Biochemist: The target is the Retrotransposon Copia-like N-terminal domain-containing protein from Macleaya cordata, possibly one domain of it: MDFQNCAVRVDPLTGSNHSTWKRQITLQLGLLDFDFVLTEARPVVPTAESTDVEKATFKKWEKINKLCMMVIRGSIHETISGGIPETTTAKELFELINKQFMGTVHSRQYNLLPH

The starting binder is a nanobody: QVQLQESGGGLVQAGGSLRLSCTTSGFTGEILVLSWFRQAPGEEREFVGAINKLTGRTYYADSVKGRFTISRDNAKNTFYLQMNSLKTEDTAVYYCAALAIVLDDDGNPVLRQYWGQGTQVTVSS

Backbone model:
């Protein structure tokens, strides 16, 4: 994804700019209205007995979760992107990145760094 | 088929005002964000401002905050850039853009950015 195509400029995440990146990506996700998947759990998978509202809520969450992960991953500098673990939710992805790069000035996340 | 068409550019004196319009058509996917960018000669294209199409939430670059306003008229598939208190440094080609969800060849949702062709704004001293 081209980061300059979105409303908020997001500098690609590197080993040295996590705090700036986190602020910028958070603003971008909020403008896109994608940020609810970072705080809300995956809805229960619908059944035939589920309401139309429940079915629609699940479909929206799944779509936005996928797009949110694409935005987050596209904001990671290519030299480090291969070291970020696969996840199924944007919430997990965001949490893993934040743990891995949190306080790069004070980092204690050596075990989460890429090989 | 997807088209963005800017209009309203022109020559204006410093301190003046100008309103740009961008009309969107041909979209089969959901438009999420409508944006304005600008590019002065010899410079990189820079972000001016954006609006979330559904919620109306706006965001502006610091250089234009307080002087420029984005609004939309969804019934006309049109959004606007109202530019007030124009300065010579606002001289640029202005582009509208739309960020939309579309389906790729495998049916998966992806984000795609679409651009207008640009309209010249010239602010004279």
């Amino acid at each position: 994804m081209d980061f300059q195509n979105c409303a908020v400029r997001v500098d690609p995440l590197t080993g040295s700019n996590h705090s700036t990146w986190k602020r910028q990506i958070t603003l971008q996700l909020g403008l896109l209205d994608f940020d609810f998947v970072l705080t809300e759990a995956r809805p229960v998978v619908p059944t035939a007995e589920s309401t139309d509202v429940e079915k629609a809520t699940f479909k929206k969450w799944e779509k936005i979760n996928k797009l949110c992960m694409m935005v987050i991953r596209g904001s990671i500098h290519e030299t480090i992107s291969g070291g970020i673990p696969e996840t199924t939710t944007a919430k997990e992805l965001f949490e893993l990145i934040n743990k891995q790069f949190m306080g790069t000035v004070h980092s204690r996340q050596y075990n989460l760094l890429p090989h | 088929q997807v088209q963005l068409q800017e209009s309203g550019g022109g020559l204006v004196q410093a301190g003046g005002s100008l309103r740009l319009s961008c009309t969107t058509s041909g979209f089969t996917g959901e438009i999420l964000v409508l944006s304005w960018f600008r590019q002065a000669p010899g410079e990189e294209r820079e972000f001016v401002g954006a609006i979330n199409k559904l919620t109306g939430r706006t965001y502006y670059a610091d250089s234009v905050k307080g002087r420029f306003t984005i609004s939309r008229d969804n019934a006309k598939n049109t959004f606007y850039l109202q530019m007030n208190s124009l300065k010579t440094e606002d001289t640029a080609v202005y582009y509208c853009a739309a960020l939309a969800i579309v389906l790729d060849d495998d049916g998966n949702p992806v984000l795609r950015q679409y651009w207008g062709q640009g309209t010249q704004v010239t602010v004279s001293s």

Where do they meet?

Structural biologist: Every structure and effect on binding here is computed, with outcomes drawn from an interface score and not from experiments. Numbering is sequential along each chain.

On the target's helices, binder Glu30 forms a salt bridge with Lys63, while binder Leu32, Ile101 and Leu111 rest against Phe34, Leu67 and Val71, respectively. Binder Asn52 hydrogen-bonds to the backbone of target Leu31, and framework Phe47 meets Ala7 in a target loop.

Biochemist: How does the first trial, Pro109Leu + Leu111Met, fare?

Structural biologist: In CDR3, Pro109 grazes target Met70 and Leu111 meets target Val71. The variant is inferior by the score. No reliable pose emerges, so a disturbed loop shape is only a guess.

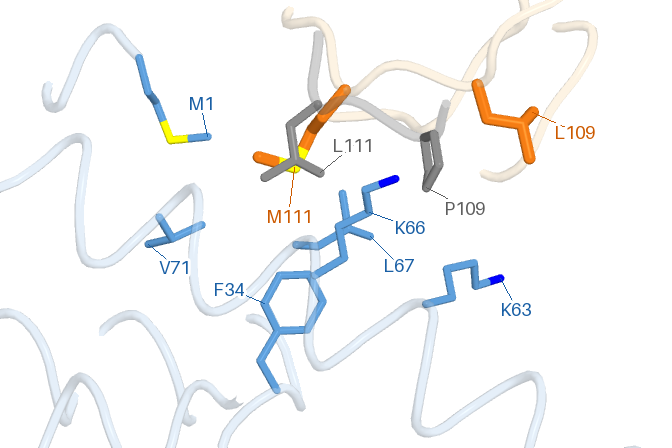
Pro109Leu + Leu111Met overlaid on the earlier pose near target Leu67 and Val71, with old side chains gray, new ones orange and target residues blue. The close-ups each come from a single predicted structure, whose polar contacts are dashed; only those that persist from model to model count as bonds in the text.

Biochemist: What about Arg57Lys + Ile101Ser + Gln113Leu?

Structural biologist: Arg57 in CDR2 brushes target Gly30, Ile101 contacts target Leu67, and Gln113 in CDR3 has no steady partner. This combination is superior by the score and becomes the best design so far. Lys57 stays peripheral, Ser101 hydrogen-bonds to target Lys63, and Leu113 lies against target Asp2 and Cys6. Binder Ser35 also bonds to that cysteine's backbone, so engaging the target loop may help.

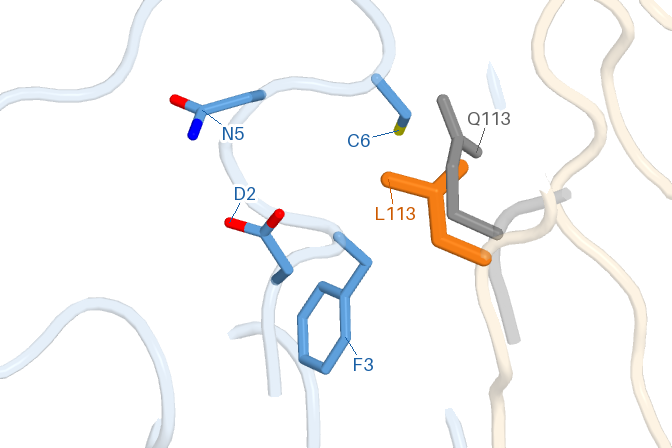
Gln113Leu beside target Asp2, Phe3, Asn5 and Cys6.

Biochemist: And Val33Leu + Pro109Trp + Val110Leu?

Structural biologist: Val33 in CDR1 covers target Leu31 and Leu32, Pro109 meets target Lys63, Lys66 and Leu67, and Val110 meets target Met70. By the score, this is inferior. Leu33 keeps only target Leu32, Trp109 skims target Met70, and Leu110 has no lasting contact. The larger side chains seem to fit less well.

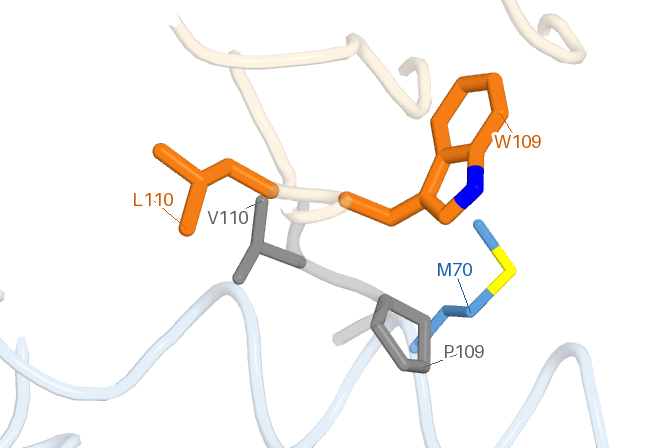
Pro109Trp + Val110Leu near target Met70, with the old binder overlaid on the new pose.

Biochemist: What does Lys57Phe + Val110Trp do?

Structural biologist: Lys57 lightly touches target Gly30 and Leu31, and Val110 sits against target Met70. The result is far inferior. Both rings find hydrophobic partners, Phe57 on target Leu31 and Trp110 on Met70, so the contacts don't explain the drop.

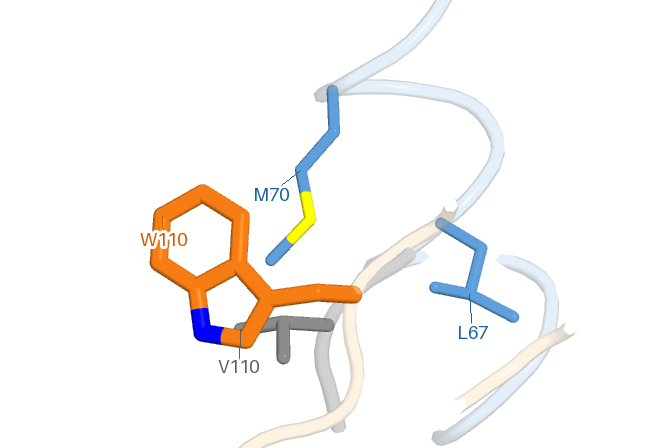
Val110Trp beside target Leu67 and Met70.

Biochemist: How about Thr58Ser + Ser101Ala + Pro109Asp?

Structural biologist: Thr58 has no steady partner, Ser101 bonds to target Lys63, and Pro109 lies along that helix. The score is about level, and nothing carries forward. Ala101 grazes target Leu67, Asp109 meets target Lys63, and binder Glu30 loses its salt bridge. New packing of binder Tyr59 and Leu111 against target Leu27 and Phe34 may compensate.

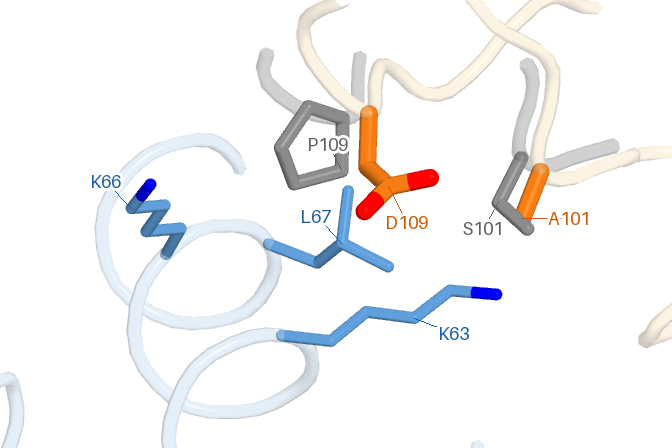
Ser101Ala + Pro109Asp near target Lys63, Lys66 and Leu67.

Biochemist: And Leu54Asp + Thr58Ser + Asn108Asp + Leu113Arg?

Structural biologist: Leu54 and Thr58 lack steady contacts, Asn108 brushes target Lys66, and Leu113 meets target Asp2 and Cys6. This roughly ties, leaving the best design so far in place. Arg113 hydrogen-bonds to the backbone of target Cys6 while binder Ser35 loses its bond there, perhaps an even trade despite added packing elsewhere.

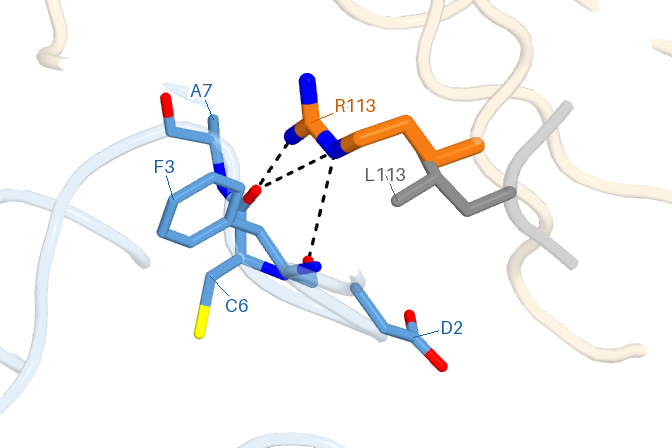
Leu113Arg beside target Asp2, Phe3, Cys6 and Ala7.

Biochemist: What happens with Leu32Pro + Ser101Arg + Asn108Arg + Val110Glu?

Structural biologist: The old residues touch target Phe34, Lys63, Lys66 (faintly) and Met70, respectively. The score rates this far inferior, and the pose is uncertain. Proline could distort CDR1, and the arginines could repel the target's lysines.

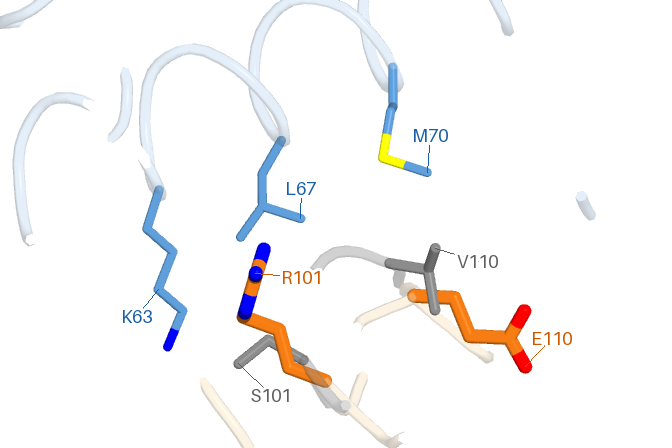
Ser101Arg + Val110Glu overlaid on the earlier pose near target Lys63, Leu67 and Met70.

Biochemist: And with Val33Lys + Tyr59Arg + Leu111Ile + Leu113His?

Structural biologist: Val33 covers target Leu31 and Leu32, Tyr59 target Val8, Leu111 target Phe3 and Leu67, and Leu113 target Asp2 and Cys6. This trial is also far inferior, with no dependable placement. Burying two positive charges against hydrophobic side chains is a plausible cost.

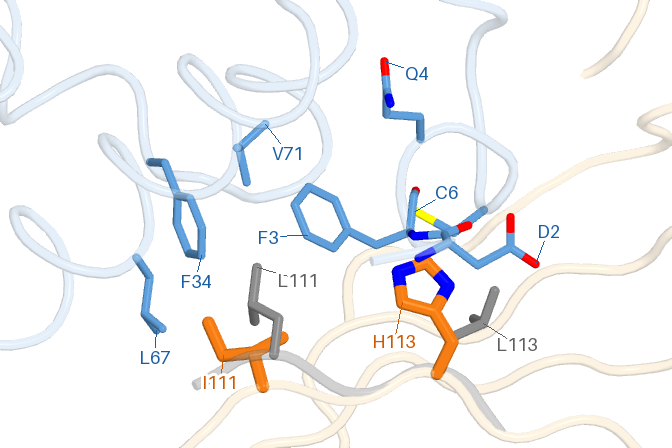
Leu111Ile + Leu113His overlaid on the earlier pose near target Asp2, Phe3, Cys6 and Leu67.

Biochemist: Where does Leu99Thr + Pro109Asp land?

Structural biologist: Leu99 in CDR3 contacts target Phe3 and Cys6, and Pro109 target Lys63, Lys66 and Leu67. The pair is superior by the score and carries forward. Thr99 makes only glancing contacts, Asp109 meets target Lys63, and binder Tyr59 and Leu111 gain target Leu27 and Phe34. An acid may suit this lysine-bearing helix, though no salt bridge appears, and Asp109 also features in an earlier tie.

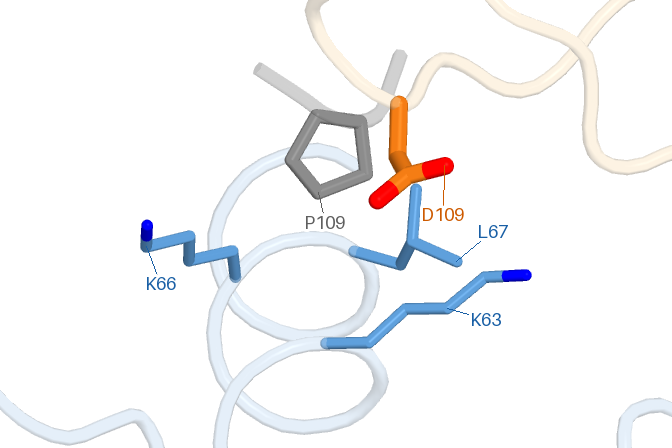
Pro109Asp beside target Lys63, Lys66 and Leu67.

Biochemist: What about Asn52Asp + Tyr59Leu?

Structural biologist: In CDR2, Asn52 bonds to the backbone of target Leu31, and Tyr59 spans target Val8, Leu27 and Leu31. The variant comes out far inferior and cannot be placed reliably. Aspartate lacks asparagine's side-chain hydrogen-bond donor, and leucine lacks tyrosine's reach; either might matter.

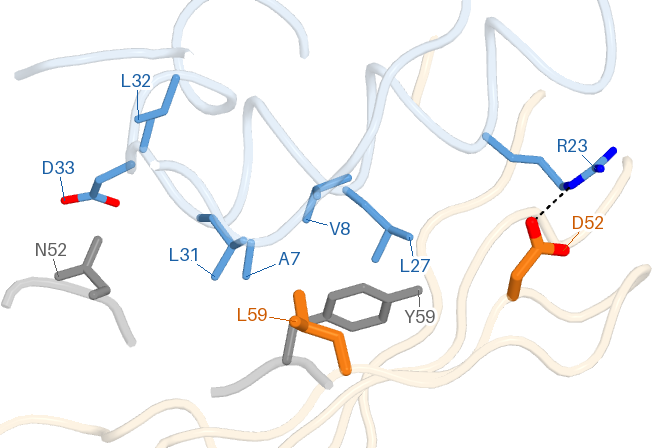
Asn52Asp + Tyr59Leu near target Val8, Leu27, Leu31 and Asp33.

Biochemist: And Tyr59Trp + Val110Phe + Leu113Tyr?

Structural biologist: Tyr59 covers that same patch, Val110 meets target Met70, and Leu113 now meets target Asn5. This set is inferior by the score. Trp59 trades target Val8 for Gly30, Phe110 merely skims target Leu67, and Tyr113 adds target Cys6. The lost hydrophobic packing may outweigh the additions.

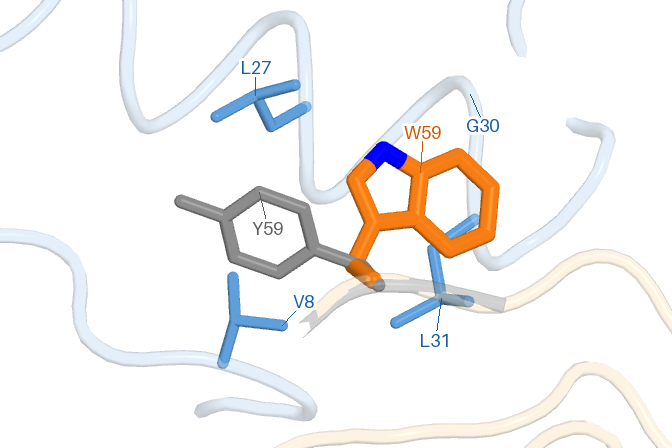
Tyr59Trp beside target Val8, Leu27, Gly30 and Leu31.

Biochemist: How does Ile31Leu + Leu54Asp + Ser101Ile + Leu113Gln compare?

Structural biologist: Ile31 and Leu54 have no steady partners, Ser101 bonds to target Lys63, and Leu113 touches target Asn5. Superior by the score, this becomes the best design so far. Binder positions 31 and 54 still lack partners. The restored Ile101 lies against target Lys63 and Leu67, while binder Gln113 and Ser35 bond to the backbone of target Cys6 and Ala7. Packing on the helix and polar contacts on the loop may work together.

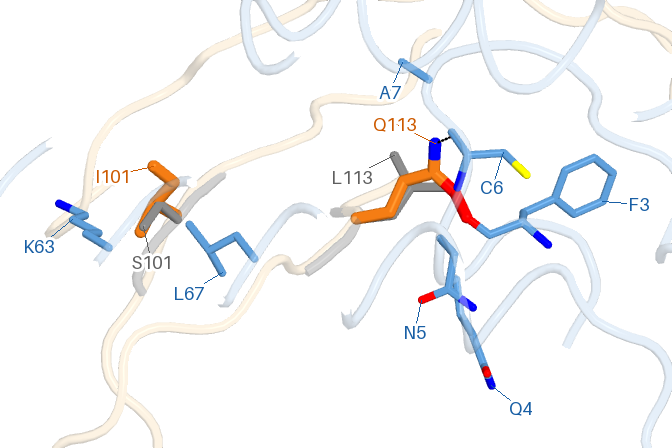
Ser101Ile + Leu113Gln with target Cys6, Ala7, Lys63 and Leu67.

Biochemist: What follows from Ile101Ser + Gln113Arg?

Structural biologist: Ile101 rests on target Lys63 and Leu67, and Gln113 bonds to target Cys6. The score marks this as inferior. Ser101 bonds to target Lys63 and Arg113 to the backbone of target Asn5 and Cys6, but binder Val33 and Ser35 lose target Ala7. Extra hydrogen bonds apparently don't repay the lost contacts here.

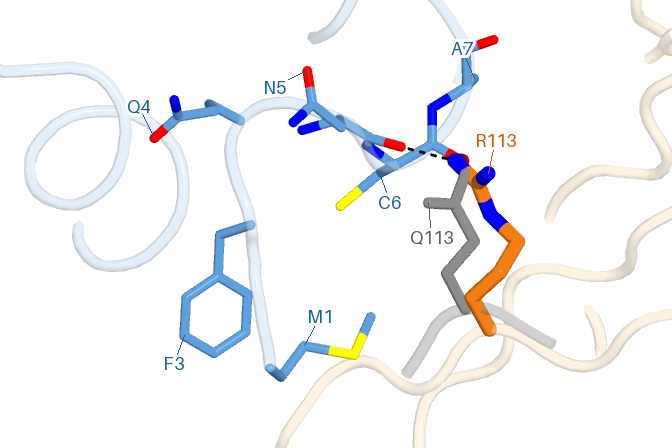
Gln113Arg beside target Asn5, Cys6 and Ala7.

Biochemist: And Leu32Lys + Ser35Phe + Ile101Glu + Asp109Asn?

Structural biologist: Binder Leu32 meets target Phe34, Ser35 bonds to target Ala7, and Ile101 and Asp109 share target Lys63. The outcome is far inferior. Glu101 forms a salt bridge with that lysine, Asn109 stays against it, and Phe35 covers target Ala7 and Val8. Losing the Phe34 contact from position 32 and the backbone bond from 35 may cost more.

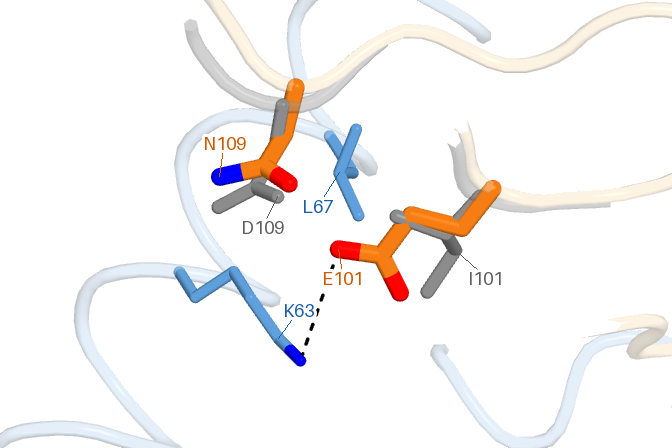
Ile101Glu + Asp109Asn near target Lys63 and Leu67.

Biochemist: What does Glu30Asp + Ser35Met give?

Structural biologist: Glu30 now only brushes target Lys63, and Ser35 bonds to the backbone of target Ala7. The score is essentially unchanged, and neither change is kept. Asp30 stays marginal, while Met35 leans on that alanine, suggesting that packing can replace the hydrogen bond.

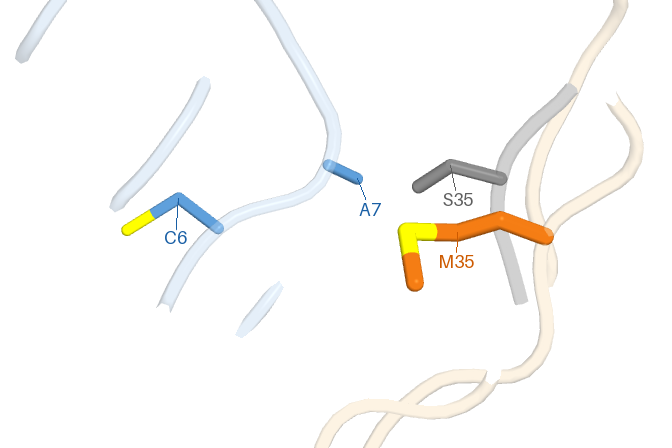
Ser35Met beside target Cys6 and Ala7.

Biochemist: How about Ile101Trp + Val110Tyr?

Structural biologist: Ile101 contacts target Lys63 and Leu67, and Val110 now grazes the latter. By the score, the pair is far inferior. Trp101 keeps both partners and Tyr110 reaches target Met1. The contacts offer no explanation, though the rings might strain CDR3.

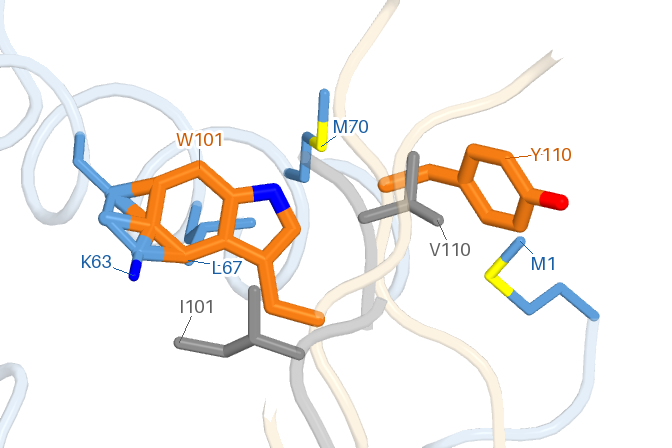
Ile101Trp + Val110Tyr near target Met1, Lys63, Leu67 and Met70.

Biochemist: And Ile101Leu + Asp109Pro?

Structural biologist: Both old residues meet target Lys63, and Ile101 also meets target Leu67. This proves far inferior too. Leu101 keeps only Leu67, and Pro109 skims target Leu67 and Met70. Neither touches the lysine any longer, which may explain the fall.

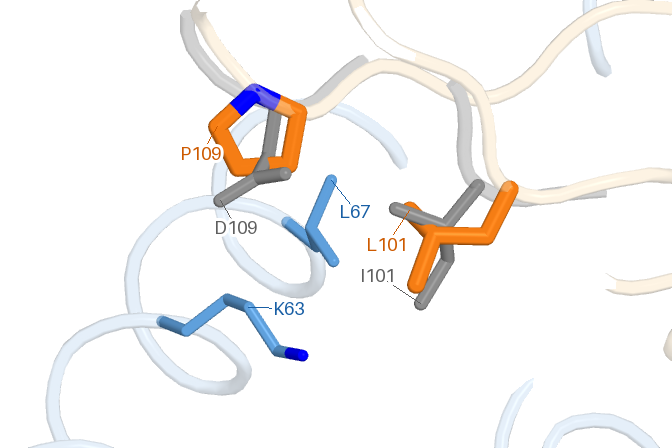
Ile101Leu + Asp109Pro beside target Lys63 and Leu67.

Biochemist: What about Ile51Gln + Tyr59Leu + Ile101Leu + Leu111Arg?

Structural biologist: Ile51 brushes target Leu31, Tyr59 covers target Leu27 and Leu31, Ile101 target Lys63 and Leu67, and Leu111 target Phe34. The variant is far inferior by the score, with no trustworthy pose. Several hydrophobic contacts are probably disrupted together.

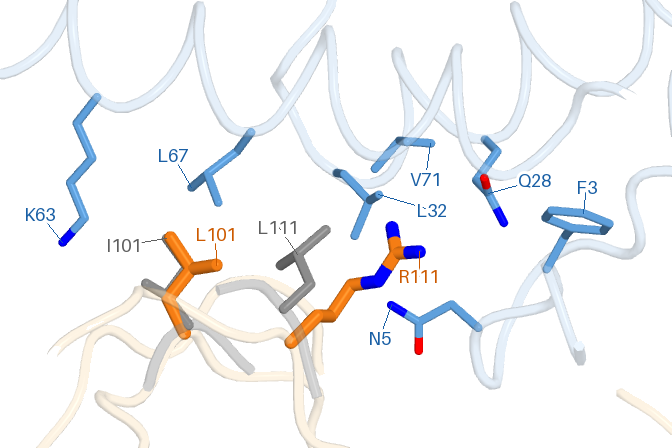
Ile101Leu + Leu111Arg near target Leu32, Lys63, Leu67 and Val71.

Biochemist: And Val33Ile + Lys57His + Tyr59Trp?

Structural biologist: Val33 meets target Ala7, Leu31 and Leu32, Lys57 grazes target Gly30 and Leu31, and Tyr59 covers target Leu27 and Leu31. The score places this as far inferior. Ile33 loses target Ala7, His57 has no steady partner, and Trp59 loses target Leu27. This patch seems to tolerate little added bulk.

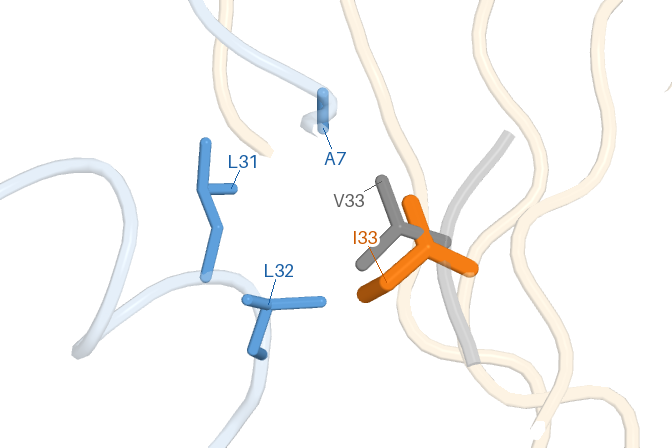
Val33Ile beside target Ala7, Leu31 and Leu32.

Biochemist: Which design is best overall?

Structural biologist: The one from the twelfth trial, differing from the start by Ile31Leu + Leu54Asp + Arg57Lys + Leu99Thr + Pro109Asp: QVQLQESGGGLVQAGGSLRLSCTTSGFTGELLVLSWFRQAPGEEREFVGAINKDTGKTYYADSVKGRFTISRDNAKNTFYLQMNSLKTEDTAVYYCAATAIVLDDDGNDVLRQYWGQGTQVTVSS

It is far superior to the start by the score, and its interface is predicted with moderate confidence.

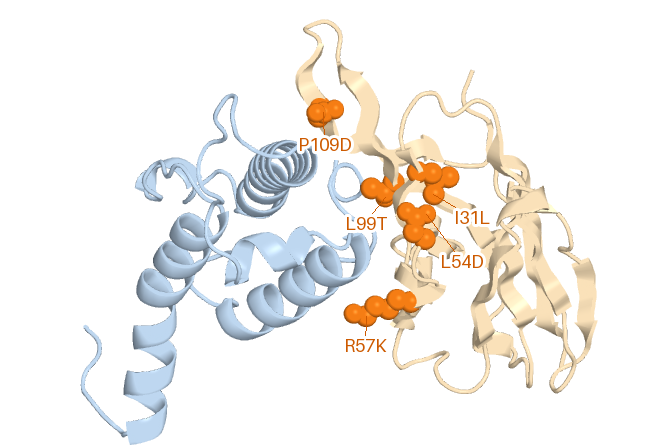
The whole final complex, with the target pale blue, the binder pale orange and side chains that differ from the start as orange spheres.

Biochemist: So what does this target want from a binder?

Structural biologist: Every trial combines changes, so single-position preferences are inferences. The predictions favor closely fitted hydrophobic side chains on the helices: binder Val33, Ala50 and Tyr59 around target Leu31, and binder Leu32 and Leu111 on target Phe34. At target Lys63 and Leu67, they favor branched Ile101 alongside acidic Asp109, although serine at 101 serves in some combinations.

Neutral polar binder residues Asn52, Ser35 and Gln113 bond to the target backbone at Leu31, Ala7 and Cys6, with methionine apparently tolerated at 35. From the framework, Phe47 covers target Val8 and Glu44 forms a salt bridge with target Arg9.

The predictions disfavor combinations that enlarge binder Val33 or Val110, replace Tyr59, or put charge at binder positions 32, 33, 52, 101 or 111.